The target is a bacterial phosphotyrosine protein phosphatase I domain-containing protein.

Target sequence: MNSLFICSRNQWRSPTAERVFAVGYGISTRSAGTSKHAKHRISAKDIAWADMIFVMEQKHKQNIKEKFPNQLQHKKVMVLDIPDDYHYMDEELIEILTEAMQPYLP

Starting binder: QNTKNETREERIARLRRAIAFDAEKAAEYQALVEASGGRDRIATFMVGLLRRRHQRNLEKLEAALQ

Backbone model:
């Protein structure tokens, strides 16, 4: 399962998810951001690669649907509802990401 | 690294924001559960998750305010 994690700047929430779920769950992970200032801006190639897309907030889902309507036509976009209050690899962030991902992990 | 240099006041502010966020999102998913007659299984999962997260953060906030 190719899993794409998205937040705004691709600095904290989505890179944490990418790293945490790459090890021990047997899934392939990438991360990207919706902001033009993101570390890695989301691209059509990322969307084509993904089997499932996980966004941290509803606003991210709306943003990518507006930018990539055709590419997302048959893609599942799931909202994790992770607030923008944590830095990279914060233990509390890992906890809430892991809880939110439970329905989708093997 | 990220929150480990957080002051007590910064931690309190972060917990209050997280509590408010989880309460708002739990209410949104609860409305979806009711609208679907309980058939929206992801919304049902999210209500439970967000309510547990909310309660956990209330306990952390109470401890931080001592």
């Amino acid at each position: 399962m190719n899993s794409l994690f998205i937040c705004s700047r691709n600095q904290w929430r989505s890179p944490t998810a990418e790293r945490v779920f790459a090890v021990g769950y047997g899934i392939s992970t990438r991360s990207a951001g919706t902001s033009k200032h993101a570390k890695h801006r989301i691209s059509a190639k990322d969307i084509a690669w993904a089997d499932m897309i996980f966004v941290m907030e509803q606003k991210h889902k709306q943003n990518i649907k507006e930018k990539f309507p055709n590419q997302l036509q048959h893609k599942k976009v799931m909202v994790l509802d992770i607030p923008d209050d944590y830095h990279y690899m914060d233990e509390e962030l890992i906890e809430i990401l892991t809880e939110a991902m439970q329905p989708y992990l093997p | 690294q990220n929150t480990k240099n957080e002051t007590r006041e910064e931690r309190i502010a972060r917990l209050r924001r997280a509590i408010a966020f989880d309460a708002e999102k739990a209410a949104e998913y609860q409305a979806l559960v009711e609208a679907s007659g309980g058939r929206d299984r992801i919304a049902t999962f999210m209500v439970g998750l967000l309510r547990r997260r909310h309660q956990r953060n209330l306990e952390k906030l109470e401890a931080a305010l001592q």

All structures and outcomes here are computed predictions, not laboratory measurements.

The first trial applies N2T/F45V to the starting binder. N2, in the binder's N-terminal loop, rests against target H87, and F45, on its second helix, lies on target Q102 and P103. The result is a large predicted loss, and the variant cannot be placed reliably on the target. Valine may be too small to replace the aromatic ring, but either change could be responsible.

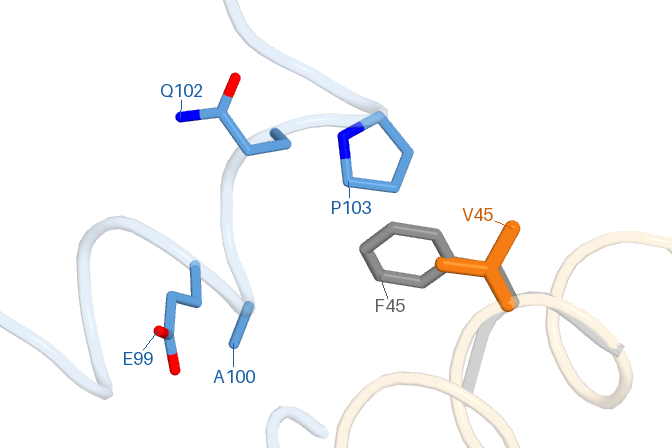
F45V is overlaid on the earlier pose near target Q102 and P103, with the old side chain gray, the new one orange and target residues blue. The close-ups each come from a single predicted structure, whose polar contacts are dashed; the discussion ignores those that don't recur across predictions.

R56A/K60M alters the binder's second helix, where R56 forms salt bridges with target E95 and E99, and K60 with target E92. This variant is expected to be a far weaker binder, and its position is uncertain. The glutamates probably need positive partners, though the share of each change is unknown.

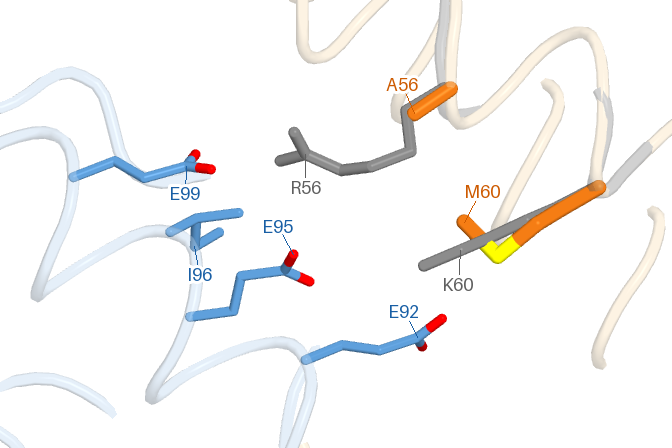
R56A/K60M is overlaid on the earlier pose beside target E92, E95 and E99.

N2S/R53M changes the loop residue beside target H87 along with binder R53, a second-helix arginine that lies against target I96 and hydrogen-bonds to the backbone of target D81. The pair is predicted to be very harmful, leaving no dependable binding mode. Methionine cannot donate that hydrogen bond, a plausible cause that this trial does not separate from N2S.

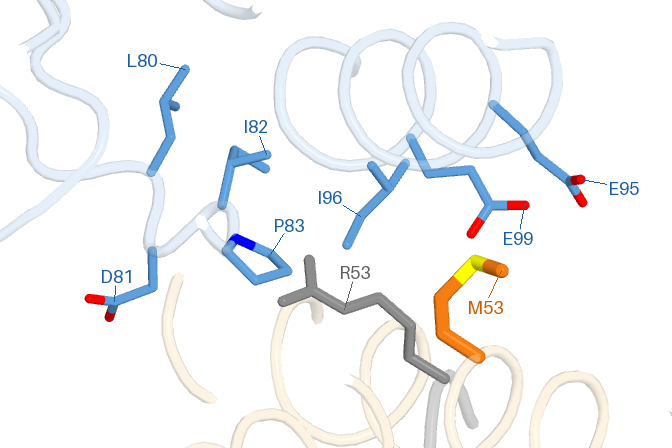
R53M is shown with target D81, I82 and I96.

R53K, on its own, puts a different cation at the position touching target D81 and I96. It is a much poorer predicted binder, with no settled placement. Charge alone appears insufficient: lysine is shorter and lacks the flat guanidinium group that arginine offers to a backbone carbonyl.

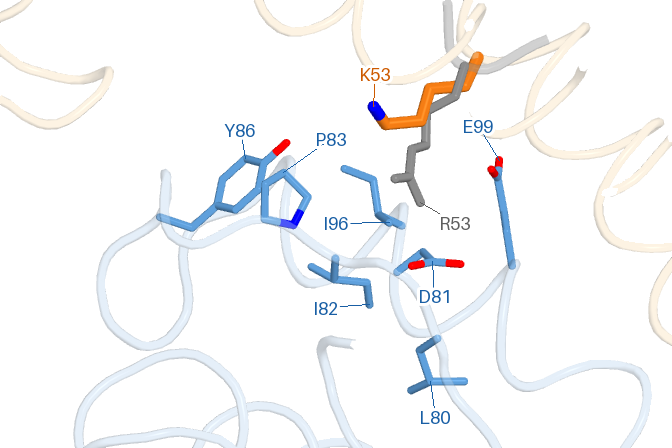
R53K appears among target D81, Y86, I96 and E99.

The next trial, R53V, sets a small branched side chain opposite the same target residues, D81 and I96. It is expected to hurt badly, and its contacts cannot be assigned. Together with the lysine result, this suggests that the site depends on arginine's reach and hydrogen-bonding geometry.

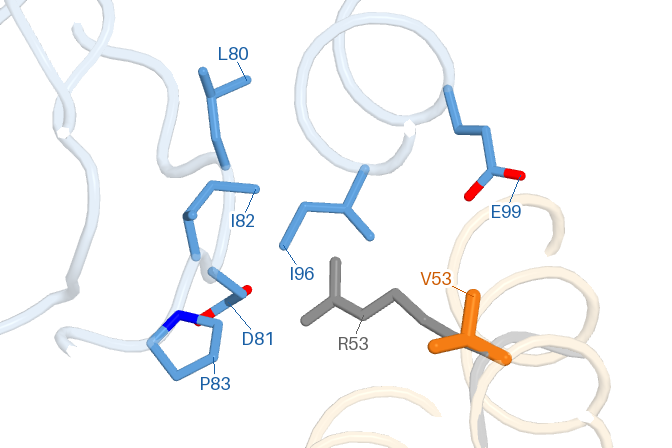
R53V is overlaid on the earlier pose near target D81 and I96.

F45L replaces the binder ring that covers target Q102 and P103. A large predicted loss follows, again without a trustworthy arrangement of the complex. Aromatic faces stack well on proline, so the ring's shape may matter more than hydrophobicity alone.

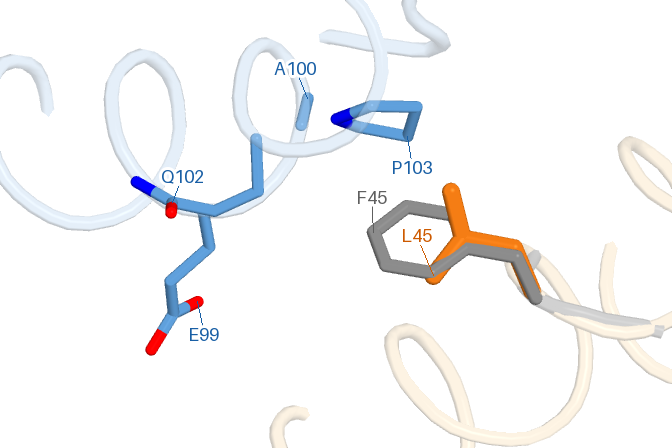
F45L is overlaid on the earlier pose by target Q102 and P103.

F21S/R53Q involves both binder helices. F21, on the first, contacts target D81, I82 and P83, while R53 spans target D81 and I96. The variant is expected to be a much weaker binder and has no clear docking position. The other R53 substitutions make glutamine a likely culprit, so little can be concluded about F21.

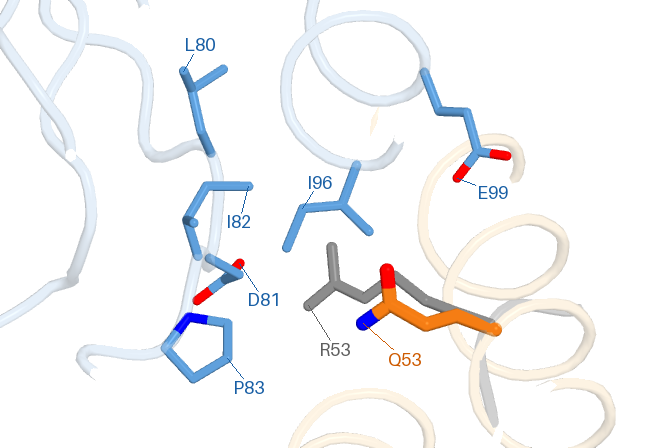
R53Q is drawn with target D81, P83 and I96.

L50M, still on the starting design, changes a second-helix leucine that has no consistent contact with the target. It gives a predicted gain and becomes the current lead. The methionine just grazes target L80 and D81, and binder K25 acquires a salt bridge with D81. The flexible side chain may help neighbouring residues settle around that aspartate.

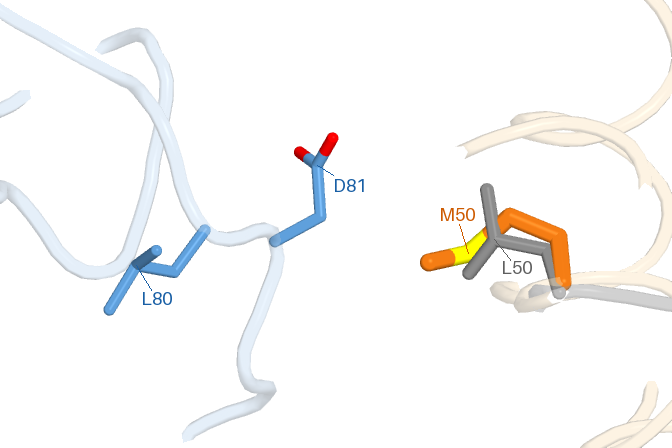
L50M is shown next to target L80 and D81.

N5G/K60R combines a change at binder N5, a loop residue with no regular target partner, and one at K60, which pairs with target E92. This is a better predicted binder, and both changes carry forward. G5 stays out of contact, whereas R60 lies against target E92 and forms salt bridges with E92 and E95. Arginine's broader charged group is a likely reason, although glycine could contribute.

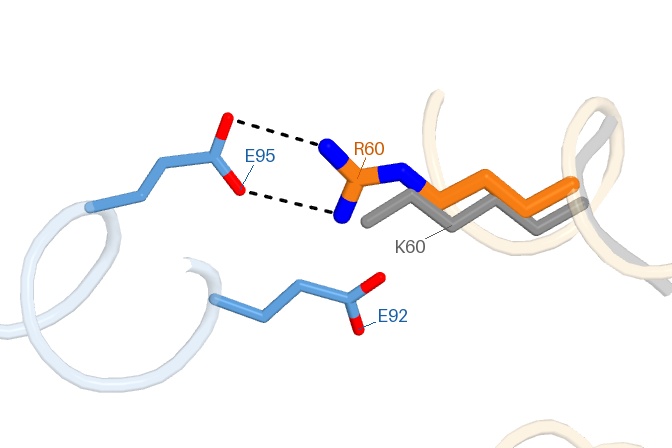
K60R faces target E92 and E95.

Q55R/R60K alters binder Q55, which has no lasting target contact, and returns the arginine at target E92 and E95 to lysine. The combination is expected to hurt and is dropped. R55 finds no partner, while K60 bridges to the same glutamates but lacks the packing against E92. That fits a preference for arginine at position 60, though Q55R may share the blame.

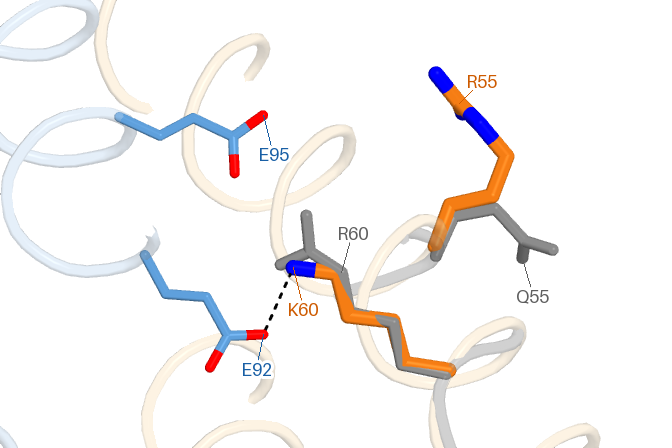
Q55R/R60K is shown with target E92 and E95.

M46R replaces a second-helix methionine that only brushes target V79, L80 and D81. The change is predicted to be harmless but no real help, so the current lead stands. R46 hydrogen-bonds to the backbone of target V79 and L80, leans on L80 and forms a salt bridge with D81. The cost of stripping water from arginine and holding it still may cancel these additions.

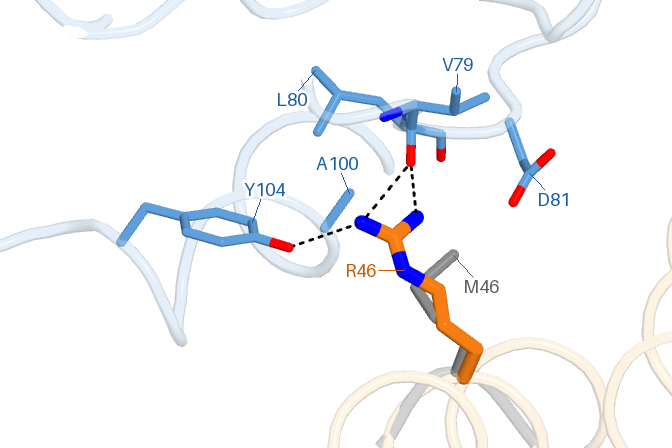
M46R sits by target V79, L80 and D81.

A18V enlarges a residue on the binder's first helix that lightly touches target Y86. It is predicted to be helpful and joins the current lead. V18 fits against target D85 and Y86, and binder K4 now contacts target H87. The extra methyl groups probably fill space that alanine leaves open beside the tyrosine.

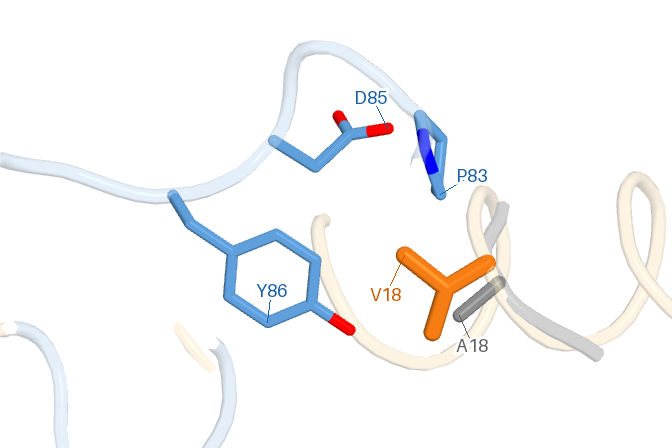
A18V is drawn with target P83, D85 and Y86.

R14D reverses the charge of a first-helix residue that lies along target D85 and forms a salt bridge with target E92. The predicted loss is large, and no reliable complex emerges. An aspartate between these acidic residues would likely trade attraction for repulsion.

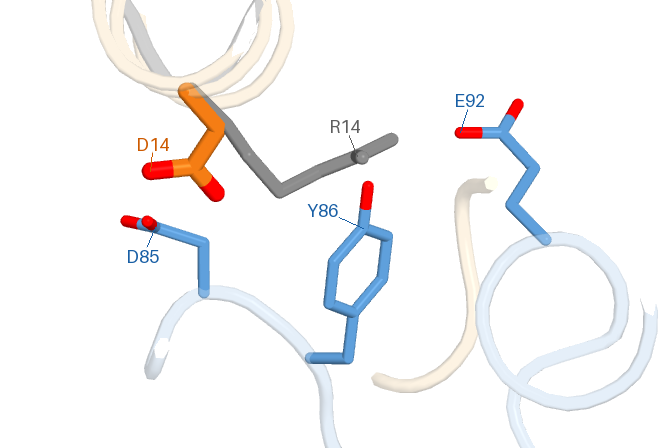
R14D is overlaid on the earlier pose near target D85, Y86 and E92.

G48S adds a small polar side chain at a second-helix position with no persistent target contact. Predicted binding is essentially unchanged, and the change is not kept. Serine does not engage the target either, which probably explains the indifference.

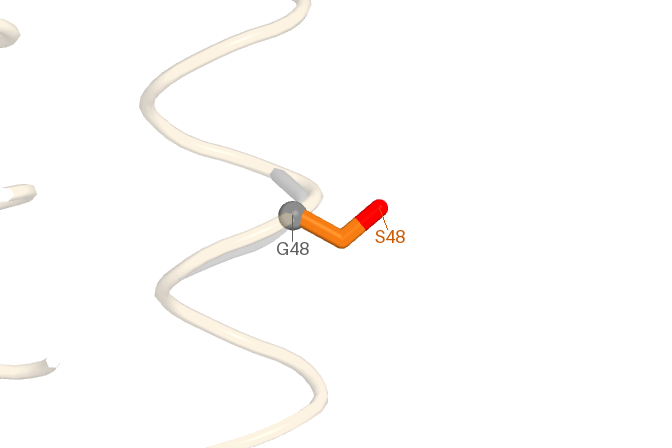
G48S is shown with no target residue near enough to draw.

F21Y adds a hydroxyl to the binder ring that, in the current lead, rests on target D81 and P83. It is expected neither to help nor to hurt, and phenylalanine stays. Tyrosine keeps the same partners, although binder K4 loses touch with target H87. The shared ring seems to supply what this site needs.

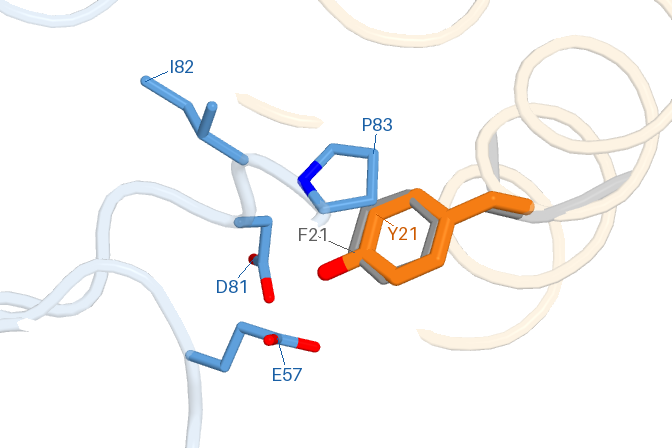
F21Y appears beside target D81, I82 and P83.

L49R brings a charge to the second helix where leucine sits against target E99 and A100. This is a far poorer predicted binder, and leucine is retained. R49 still touches A100 and hydrogen-bonds to the backbone of target L80, but no longer meets E99. Elsewhere, binder T3 gains a hydrogen bond to target D90, and binder K4 leaves target H87. The new bonds presumably cannot repay the cost of placing a long, charged side chain where leucine fits closely.

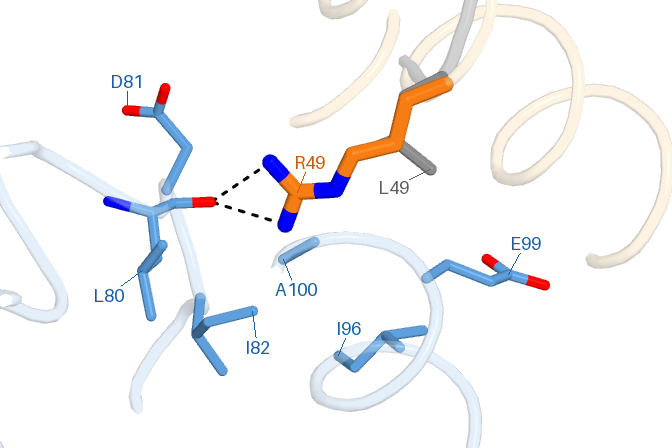
L49R is shown among target L80, E99 and A100.

Q1R changes the binder's first residue, whose contact is a backbone hydrogen bond to target E91. The predicted effect is neutral, leaving the current lead in place. R1 has no stable partner, and binder K4 shifts from target H87 to D90. This loop appears able to rearrange at little cost.

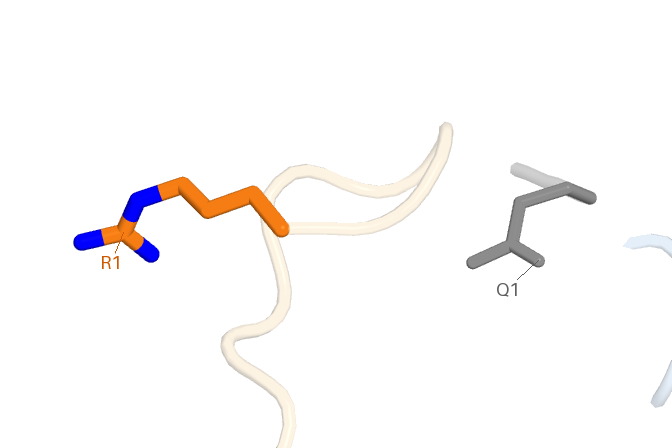
Q1R is shown with the old binder overlaid on the new pose and no target residue near enough to draw.

The best design overall carries N5G/A18V/L50M/K60R. It is expected to be a much stronger binder than the start, and its interface is modelled with confidence.

Final binder: QNTKGETREERIARLRRVIAFDAEKAAEYQALVEASGGRDRIATFMVGLMRRRHQRNLERLEAALQ

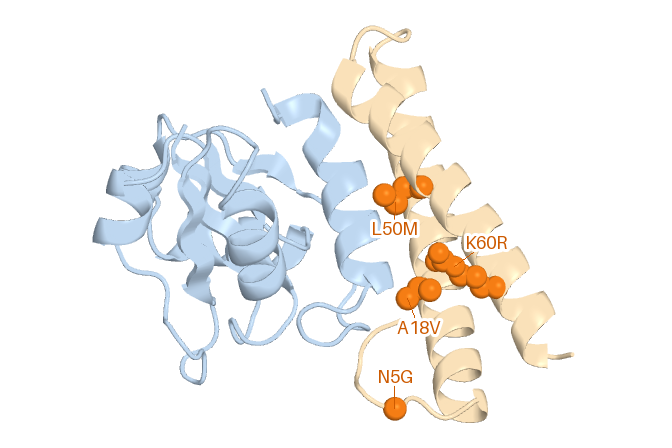
The whole final complex is shown with the target pale blue, the binder pale orange and the side chains that differ from the start as orange spheres.

The predictions favor a binder that meets this acidic surface with well-placed arginines. Binder R53, linking the target's D81 backbone and I96, tolerates neither lysine nor valine, and R14 suits target D85 and E92. Binder R56 and R60 cover target E92, E95 and E99, though their support comes only from paired changes. Binder R11, R17, K25 and Y29 add polar contacts whose importance is untested.

Between the charges, the predictions favor fitted nonpolar side chains on the binder: phenylalanine at 45 on target P103, leucine at 49 on target E99 and A100, valine at 18 against target D85 and Y86, and methionine at 50 near target L80. Either phenylalanine or tyrosine serves at binder position 21. They disfavor an acid at 14, a smaller aliphatic residue at 45 and arginine at 49. Extra positive charge is no general remedy, since arginine at 1 or 46 brings no predicted gain, even where it makes new bonds.